The target was a DUF3892 domain-containing protein from Leuconostoc.

Target sequence: MTKYYIYKVHYTDNHDQFDEVEVFRTIDGQKFSIKTTTKIKRDAMIEKMMAGVIFETIHQKFGSTKWYRGKEIIIDDDSYIKTESSVKKSDNLGRLPEY

Starting minibinder: SRRRARRLRRRLLRLLDEIEVEDEDEEDEEPIEAPFGLTSQEIARLAERGELTERQLEIIVAVYERERERARRRRARRARRRAAAQ

Structure prediction before any mutation:
């Protein structure tokens, strides 16, 4: 099963959609390599999700070596990409570092 | 020495290839402080560029070795709890 952990996001200027995420690829759903990062465009992410690929956010606790599992990404009925259900018409990947 | 620094860098890079993902409901241990205030990605970049001294590598490897051991203990506790729940 292919799974990606999103650790950074790039939003468009008005912050209504992201256009790119930076991810780690999981080795076994429990471990990942900090060195193997890639960037995925929004359209490519949607295509992968439709093919069954799982995306989750991941967070490094400030001042710590630990990385914590975040939330699974969903696509709502209006095709916005989110970490939780919301009536707001925008993408929202939660609290992630932005680049 | 140059040989020791290379060995430590290689060890560090292996540790960074196998980072455990944690669940927040297992936060009963005091967090290990990030070495030199650096993120894991900053450490990886410095290690790959050969920009860490032997002393820095010793400290960083010790931190990541400790965290790996804590993760192993957490994994063992989860396995025991699952077996007990069966």
């Amino acid at each position: 099963m292919t799974k990606y952990y999103i650790y950074k996001v790039h939003y468009t200027d008005n912050h209504d959609q992201f256009d790119e995420v930076e991810v780690f690829r999981t080795i076994d759903g429990q471990k990942f390599s900090i060195k193997t990062t890639t960037k995925i465009k929004r359209d490519a992410m949607i295509e992968k999700m439709m093919a069954g690929v799982i995306f989750e956010t991941i967070h490094q606790k400030f001042g710590s070596t630990k990385w914590y599992r975040g939330k699974e990404i969903i696509i709502d009925d209006d095709s916005y990409i989110k970490t939780e259900s919301s009536v707001k018409k925008s993408d929202n990947l939660g609290r992630l570092p932005e680049y | 020495s140059r040989r020791r620094a290379r060995r430590l860098r290689r060890r560090l890079l292996r540790l960074l290839d196998e980072i455990e993902v944690e669940d927040e409901d297992e936060e009963d241990e005091e967090p290990i402080e990030a070495p030199f205030g650096l993120t894991s990605q900053e450490i990886a970049r410095l290690a790959e560029r050969g920009e860490l001294t032997e002393r820095q590598l010793e400290i960083i490897v010790a931190v990541y070795e400790r965290e790996r051991e804590r993760a192993r203990r957490r994994r063992a506790r989860r396995a025991r709890r699952r077996a007990a729940a069966q």

All structures and binding effects described here were computed, not measured.

Step 1 combined E20Y and E27D, and the variant behaved as an improved binder in the prediction. In the binder's long loop, E27 had only rested against target Y68; the shorter D27 also hydrogen-bonded to it and formed a salt bridge with target K66. Y20 lay against target K31, as E20 had. The new polar bonds were the likelier cause, though neither substitution was tested alone. Both were carried forward in the incumbent, the best design so far.

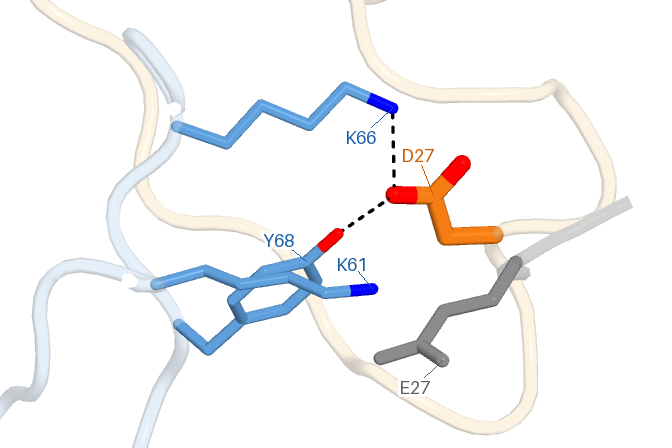
E27D, with the old side chain in gray, the new one in orange and target K61, K66 and Y68 in blue. Each close-up shows one of several predicted models, with close polar atoms joined by dashes; the text follows the consensus of the predictions, so the two can differ.

Step 2 tried Y20D with A44L; modelled binding held about steady. D20 traded the ring's contact with target K31 for a salt bridge, and in helix 2, L44 reached target I34 and K35, which alanine had only grazed. These plausible contacts brought no net gain, and the incumbent stayed.

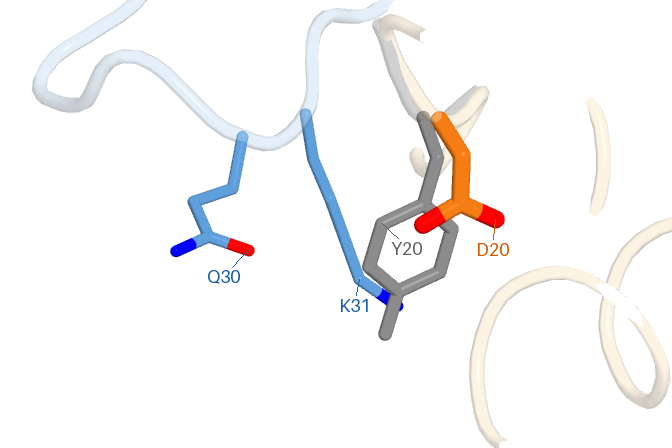
Y20D beside target Q30 and K31.

Step 3 checked L13F and P35L in silico, and the pair looked like a downgrade. F13 in helix 1 gained contact with target K35, and L35 in the loop with target T65. However, binder A34 lost its backbone hydrogen bond to target G63 and its contact with S64. Removing the rigid proline next door may have unsettled that stretch of loop.

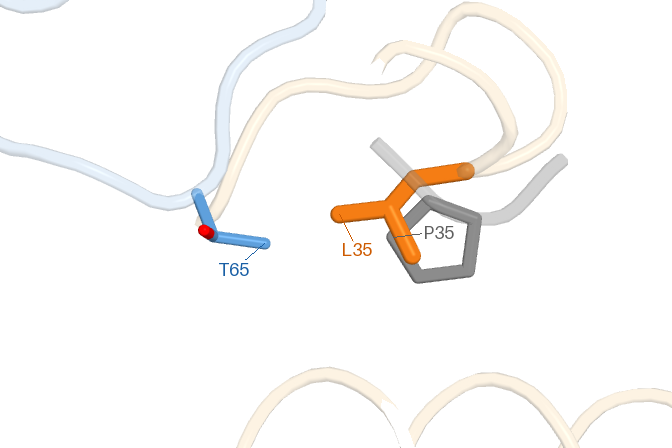
P35L beside target T65.

Step 4, with E18Q, E24P, S40D and Q41F, was a predicted improvement on the incumbent. In helix 2, F41 gave up glutamine's hydrogen bond to target Y7 but nestled among target Y7, F24, I34 and W67, a largely aromatic patch suited to a phenyl ring. D40 kept serine's hydrogen bond to target Q60 and added one to W67. In the loop, Q18 settled against target K31, and P24 stayed on target Y68. Burying the ring was a plausible source of the gain, but the four came together, and all entered the new incumbent.

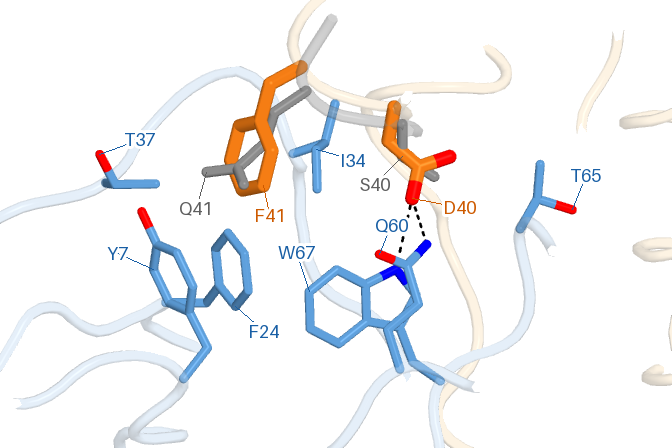
Q41F and S40D among target Y7, F24, I34, Q60 and W67.

In step 5, L16F, D17Y, P31A and D40L were predicted to leave a far poorer binder than the incumbent. The variant could not be placed reliably on the target, so only the old contacts offered clues. Binder D17 had formed a salt bridge with target K35, and binder D40 hydrogen bonds with target Q60 and W67, which their replacements could not reproduce. L16 had leaned on target I34, and P31 on target K61 and K66.

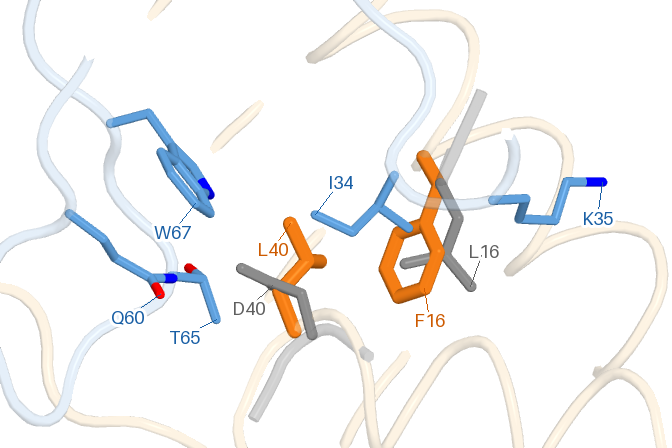
D40L and L16F, overlaid on the incumbent's pose, near target I34, K35, Q60 and W67.

Per the model, step 6 (V21F, D27E, F41Q and R70N) probably impaired recognition of the target severely. F21 touched more of the target than valine had, and N70 removed a positive charge near target K66. But E27 lost hold of target K66 and Y68, and Q41 retained only target I34. Those losses may have outweighed any gain, or the ring at 21 may itself have fitted poorly.

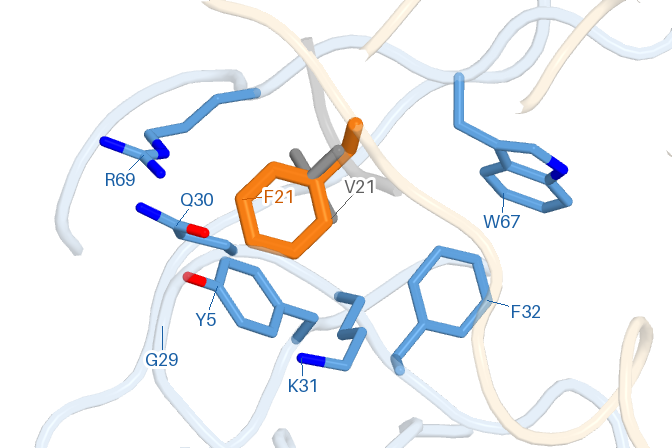
V21F among target Y5, Q30, F32, W67 and R69.

The step 7 variant, D40L with F41Q, behaved as a badly compromised binder in the prediction. L40 still met target I34, but its hydrocarbon side chain could not hydrogen-bond to target Q60 or W67. Q41 regained the hydrogen bond to target Y7 while losing F24 and W67, apparently a poor exchange. Neither position now engaged target W67.

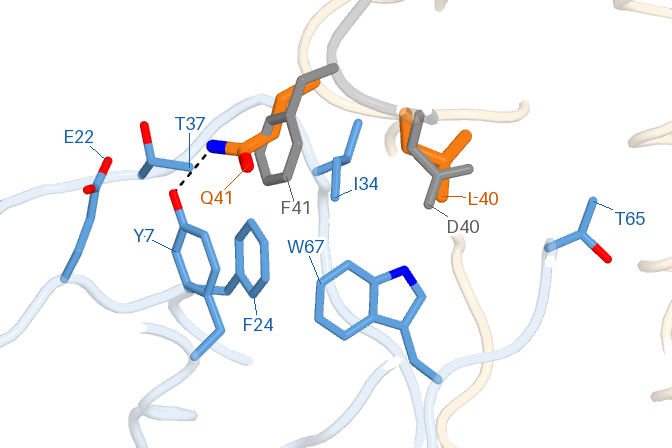
F41Q and D40L with target Y7, F24, I34 and W67.

Step 8 tried D27S and E48L; binding dropped, per the model. The short, uncharged S27 kept none of aspartate's bonds to target K66 and Y68, and binder P24 also came off that tyrosine. L48 in helix 2 gained contact with target K35, which seemingly did not make up for the loosened loop.

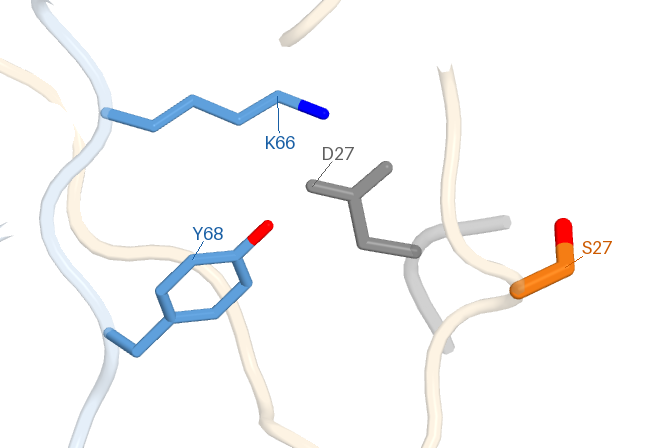
D27S beside target K66 and Y68.

Checked in silico, V21Y and D23W in step 9 looked like a major downgrade. No dependable bound structure emerged. V21 had been tucked among target Y5, F32, I58 and R69, and D23 had paired with the charge of that arginine. Two large aromatics may have crowded the site, and tryptophan could not replace the salt bridge.

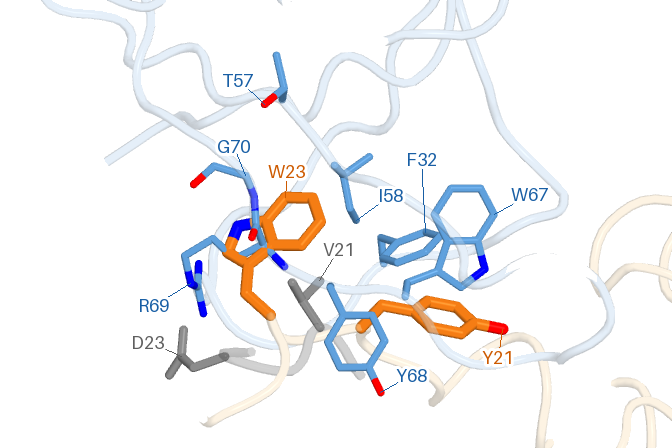
V21Y and D23W, overlaid on the incumbent's pose, near target F32, I58, W67 and R69.

Step 10, comprising Y20E, A34V, D40S and R68K, brought essentially no predicted change from the incumbent. V34 lost the backbone hydrogen bond to target G63, but S40 picked one up and also bonded to target Q60 and the S64 backbone, though no longer to W67. E20 stayed against target K31, and binder position 68 made no lasting contact either way. The rearranged bonds may have roughly cancelled out, and nothing was carried forward.

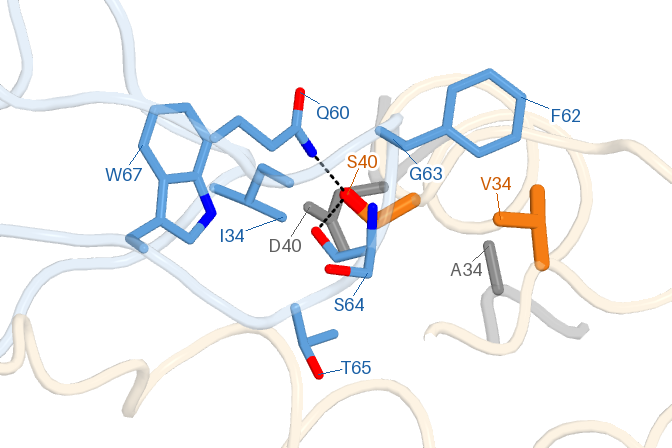
D40S and A34V with target Q60, F62, G63, S64 and W67.

Against the incumbent, P31I, I32V, D40E and E48R in step 11 were predicted to give a much poorer binder. Its placement on the target was uncertain. Binder I32 and E48 had been marginal to the interface, so likelier causes were losing the proline that met target K61 and K66, or lengthening the acid that bonded to target Q60 and W67.

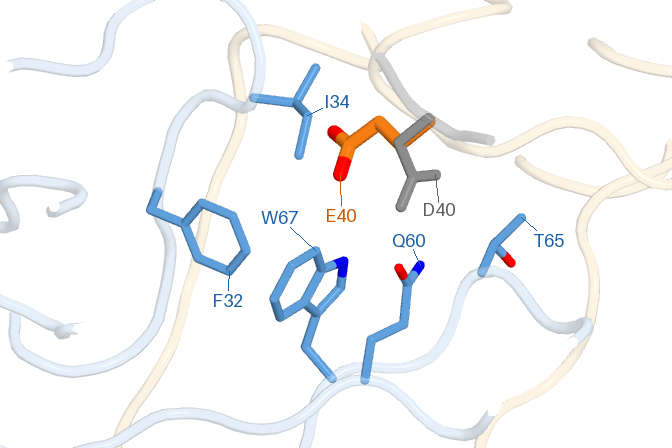
D40E, overlaid on the incumbent's pose, near target I34, Q60 and W67.

In step 12, E22P and D27H probably impaired recognition greatly, per the model, which found no convincing way to seat the variant. The backbone of E22 had hydrogen-bonded to target W67 and R69, and proline lacks the amide hydrogen needed to complete such strand pairing. Histidine at 27 also removed the negative charge facing target K66. Either could have contributed.

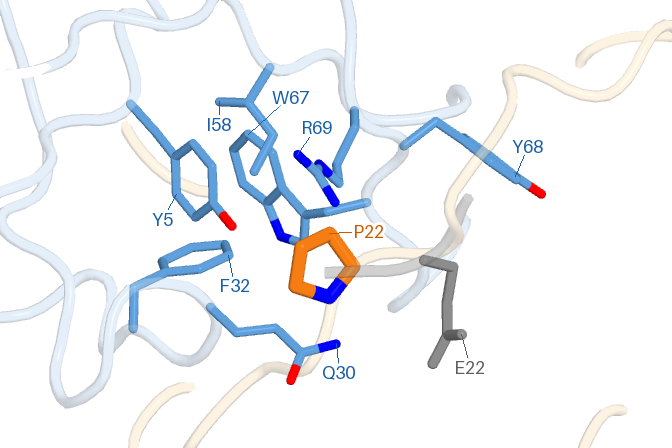
E22P beside target W67, Y68 and R69.

The step 13 variant, carrying L16M, I19V, D27A and F41Q, behaved as a heavily compromised binder in the model. M16 and V19 preserved their backbone bonds to target I34 and F32, respectively. In contrast, A27 lost target K66 and only brushed Y68, while Q41 hardly reached the aromatic patch. The contacts thus pointed to positions 27 and 41.

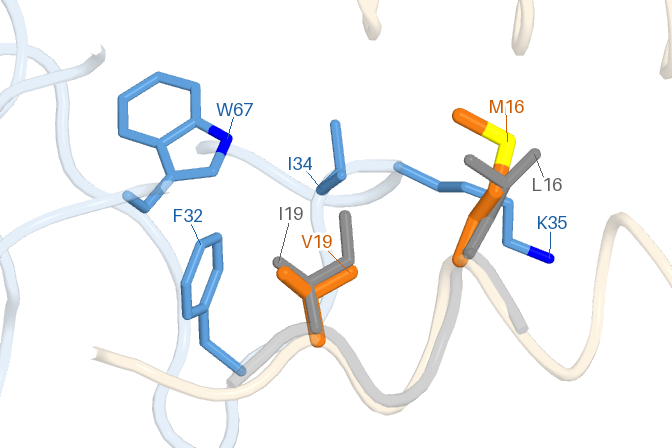
I19V and L16M with target F32, I34, K35 and W67.

Step 14 tried I19V and Y20L; predicted binding stayed about level, and the incumbent was retained. V19 lost touch with target I34 but kept both its backbone bond and its packing with target F32, and L20 took tyrosine's place against target K31. This suggested that I19V had not been the main problem in step 13.

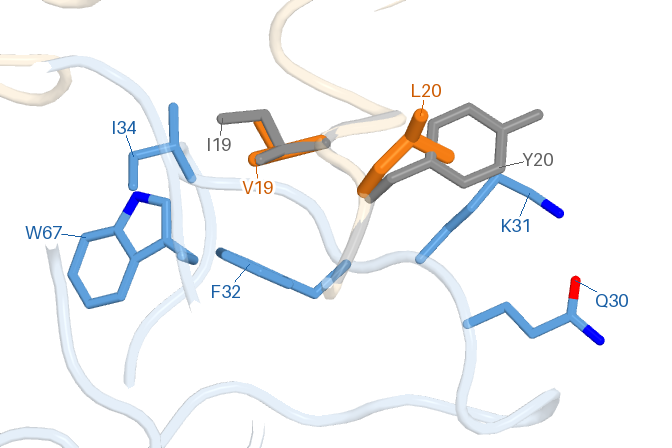
I19V and Y20L with target K31, F32 and I34.

Step 15 checked D17E, A34Q, A44L and R75I in silico, and the set looked like a wash. E17 kept the salt bridge to target K35 but lost the hydrogen bond to S33. Q34 spread along target G63, S64 and T65, L44 again met target I34 and K35, and I75 in helix 3 gave up a hydrogen bond to target Q30. Gains and losses may have balanced, and none was kept.

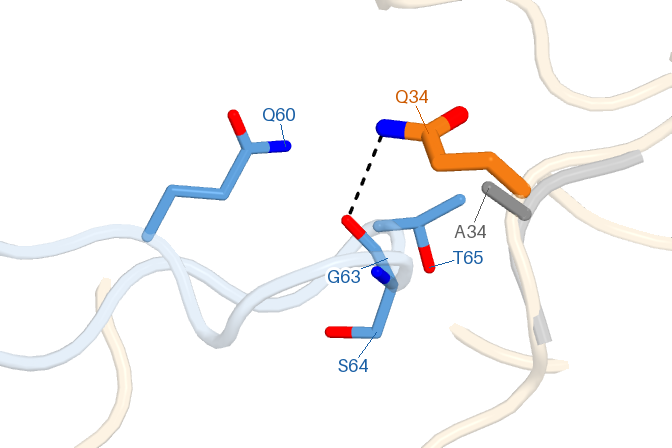
A34Q beside target Q60, G63, S64 and T65.

Step 16, Y20E with F41P, was a large predicted regression from the incumbent. E20 still touched target K31 and had been tolerated in step 10, which implicated the proline. P41 reached target Y7, F24 and I34 but not W67, and neighbouring binder D40 lost its hydrogen bond to target Q60. Besides lacking an aromatic ring, proline may have shifted this end of helix 2.

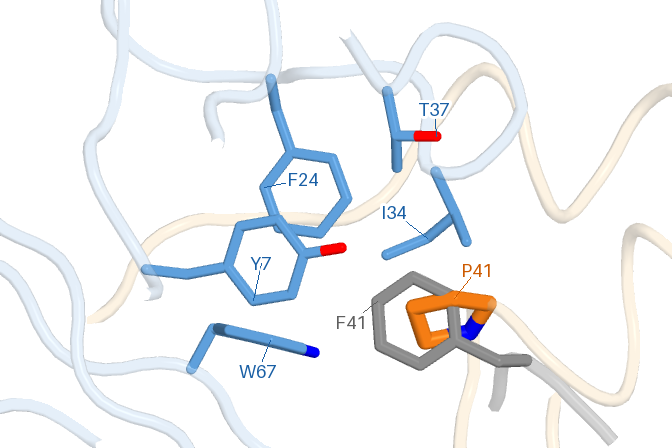
F41P among target Y7, F24, I34 and W67.

In step 17, A44L and Y64M were predicted to leave the binder poorer than the incumbent. L44 again lay against target I34 and K35, as it had in two neutral variants. In helix 3, Y64 had rested on target T65, whereas M64 found no stable partner. Loss of the tyrosine was therefore the likelier cause.

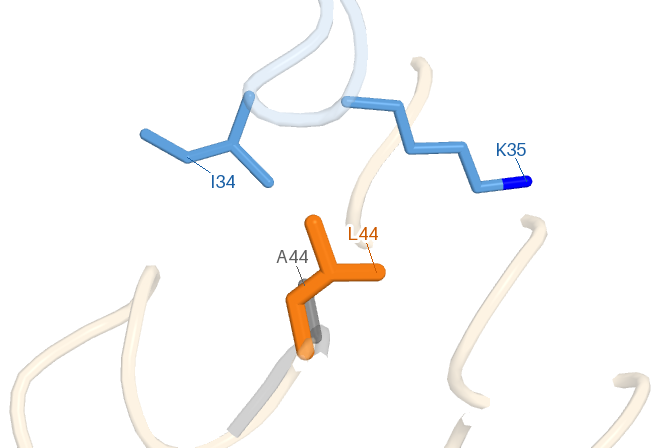
A44L beside target I34 and K35.

Per the model, Q18E and I32L in step 18 probably left recognition intact. E18 lay against target K31 as glutamine had, and L32, like isoleucine, only skimmed target G63, S64 and T65. Both loop positions seemed to accept conservative changes, and the incumbent stood.

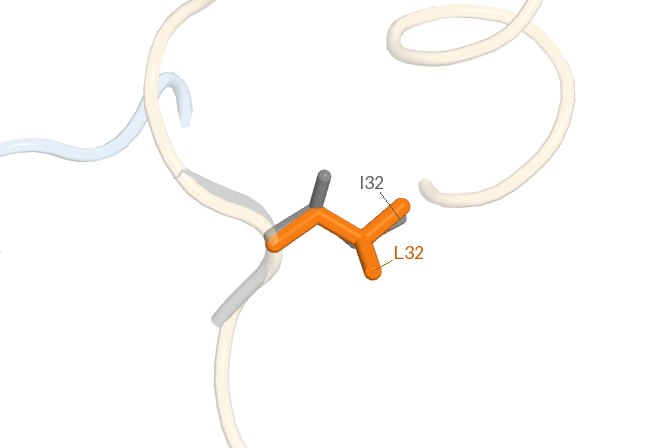
I32L, with no target residue near enough to be drawn.

The step 19 variant, I19A with Y64V, behaved as a severely compromised binder in the prediction. No trustworthy complex was obtained. Alanine removed most of the side chain that had covered target F32 and I34, and valine removed the ring that had met target T65. Shrinking both probably cost too much packing, though their shares could not be separated.

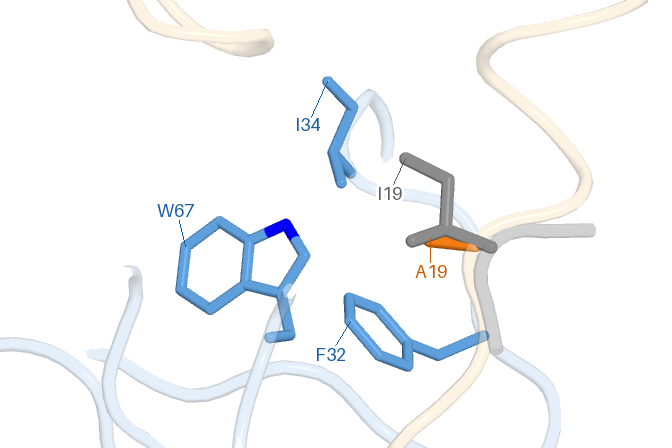
I19A beside target F32, I34 and W67.

The best design overall was the incumbent from step 4, carrying E18Q, E20Y, E24P, E27D, S40D and Q41F. It was predicted to be a far better binder than the start, with a confidently modelled interface.

Final sequence: SRRRARRLRRRLLRLLDQIYVEDPDEDDEEPIEAPFGLTDFEIARLAERGELTERQLEIIVAVYERERERARRRRARRARRRAAAQ

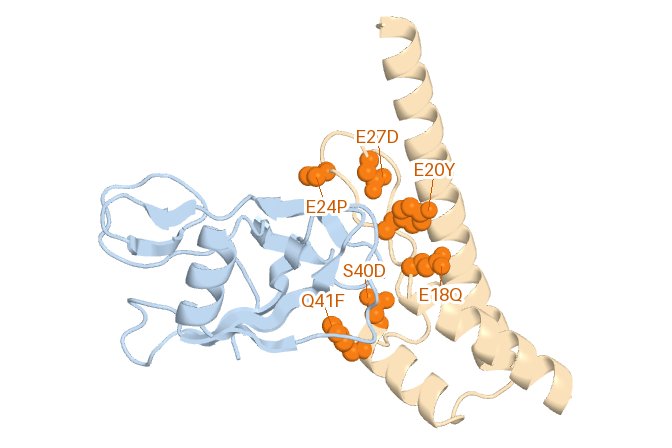
The final complex, with the target in pale blue, the binder in pale orange and side chains that differ from the start as orange spheres.

The predictions favored a binder whose backbone paired with the target through positions 16, 19, 21 and 22, supported by two side chains in particular: phenylalanine at 41, among target Y7, F24, I34 and W67, and aspartate at 27, bonded to target K66 and Y68. Every variant that replaced either fared worse, although always alongside other substitutions. Also favored on the binder were isoleucine or valine at 19, a compact valine at 21, a short hydrogen-bonding aspartate or serine at 40, and tyrosine at 64. Acids at 17 and 23 complemented target K35 and R69, while binder position 20 accepted aromatic, aliphatic and acidic residues.

The changes to avoid, as inferred from combined substitutions, were proline at binder 22 or 41, large aromatics at 21 and 23, leucine or glutamate at 40, alanine at 19, and possibly removal of the loop prolines at 31 and 35. Extra hydrophobic contact near target K35, from binder 13, 44 or 48, never came with a predicted gain.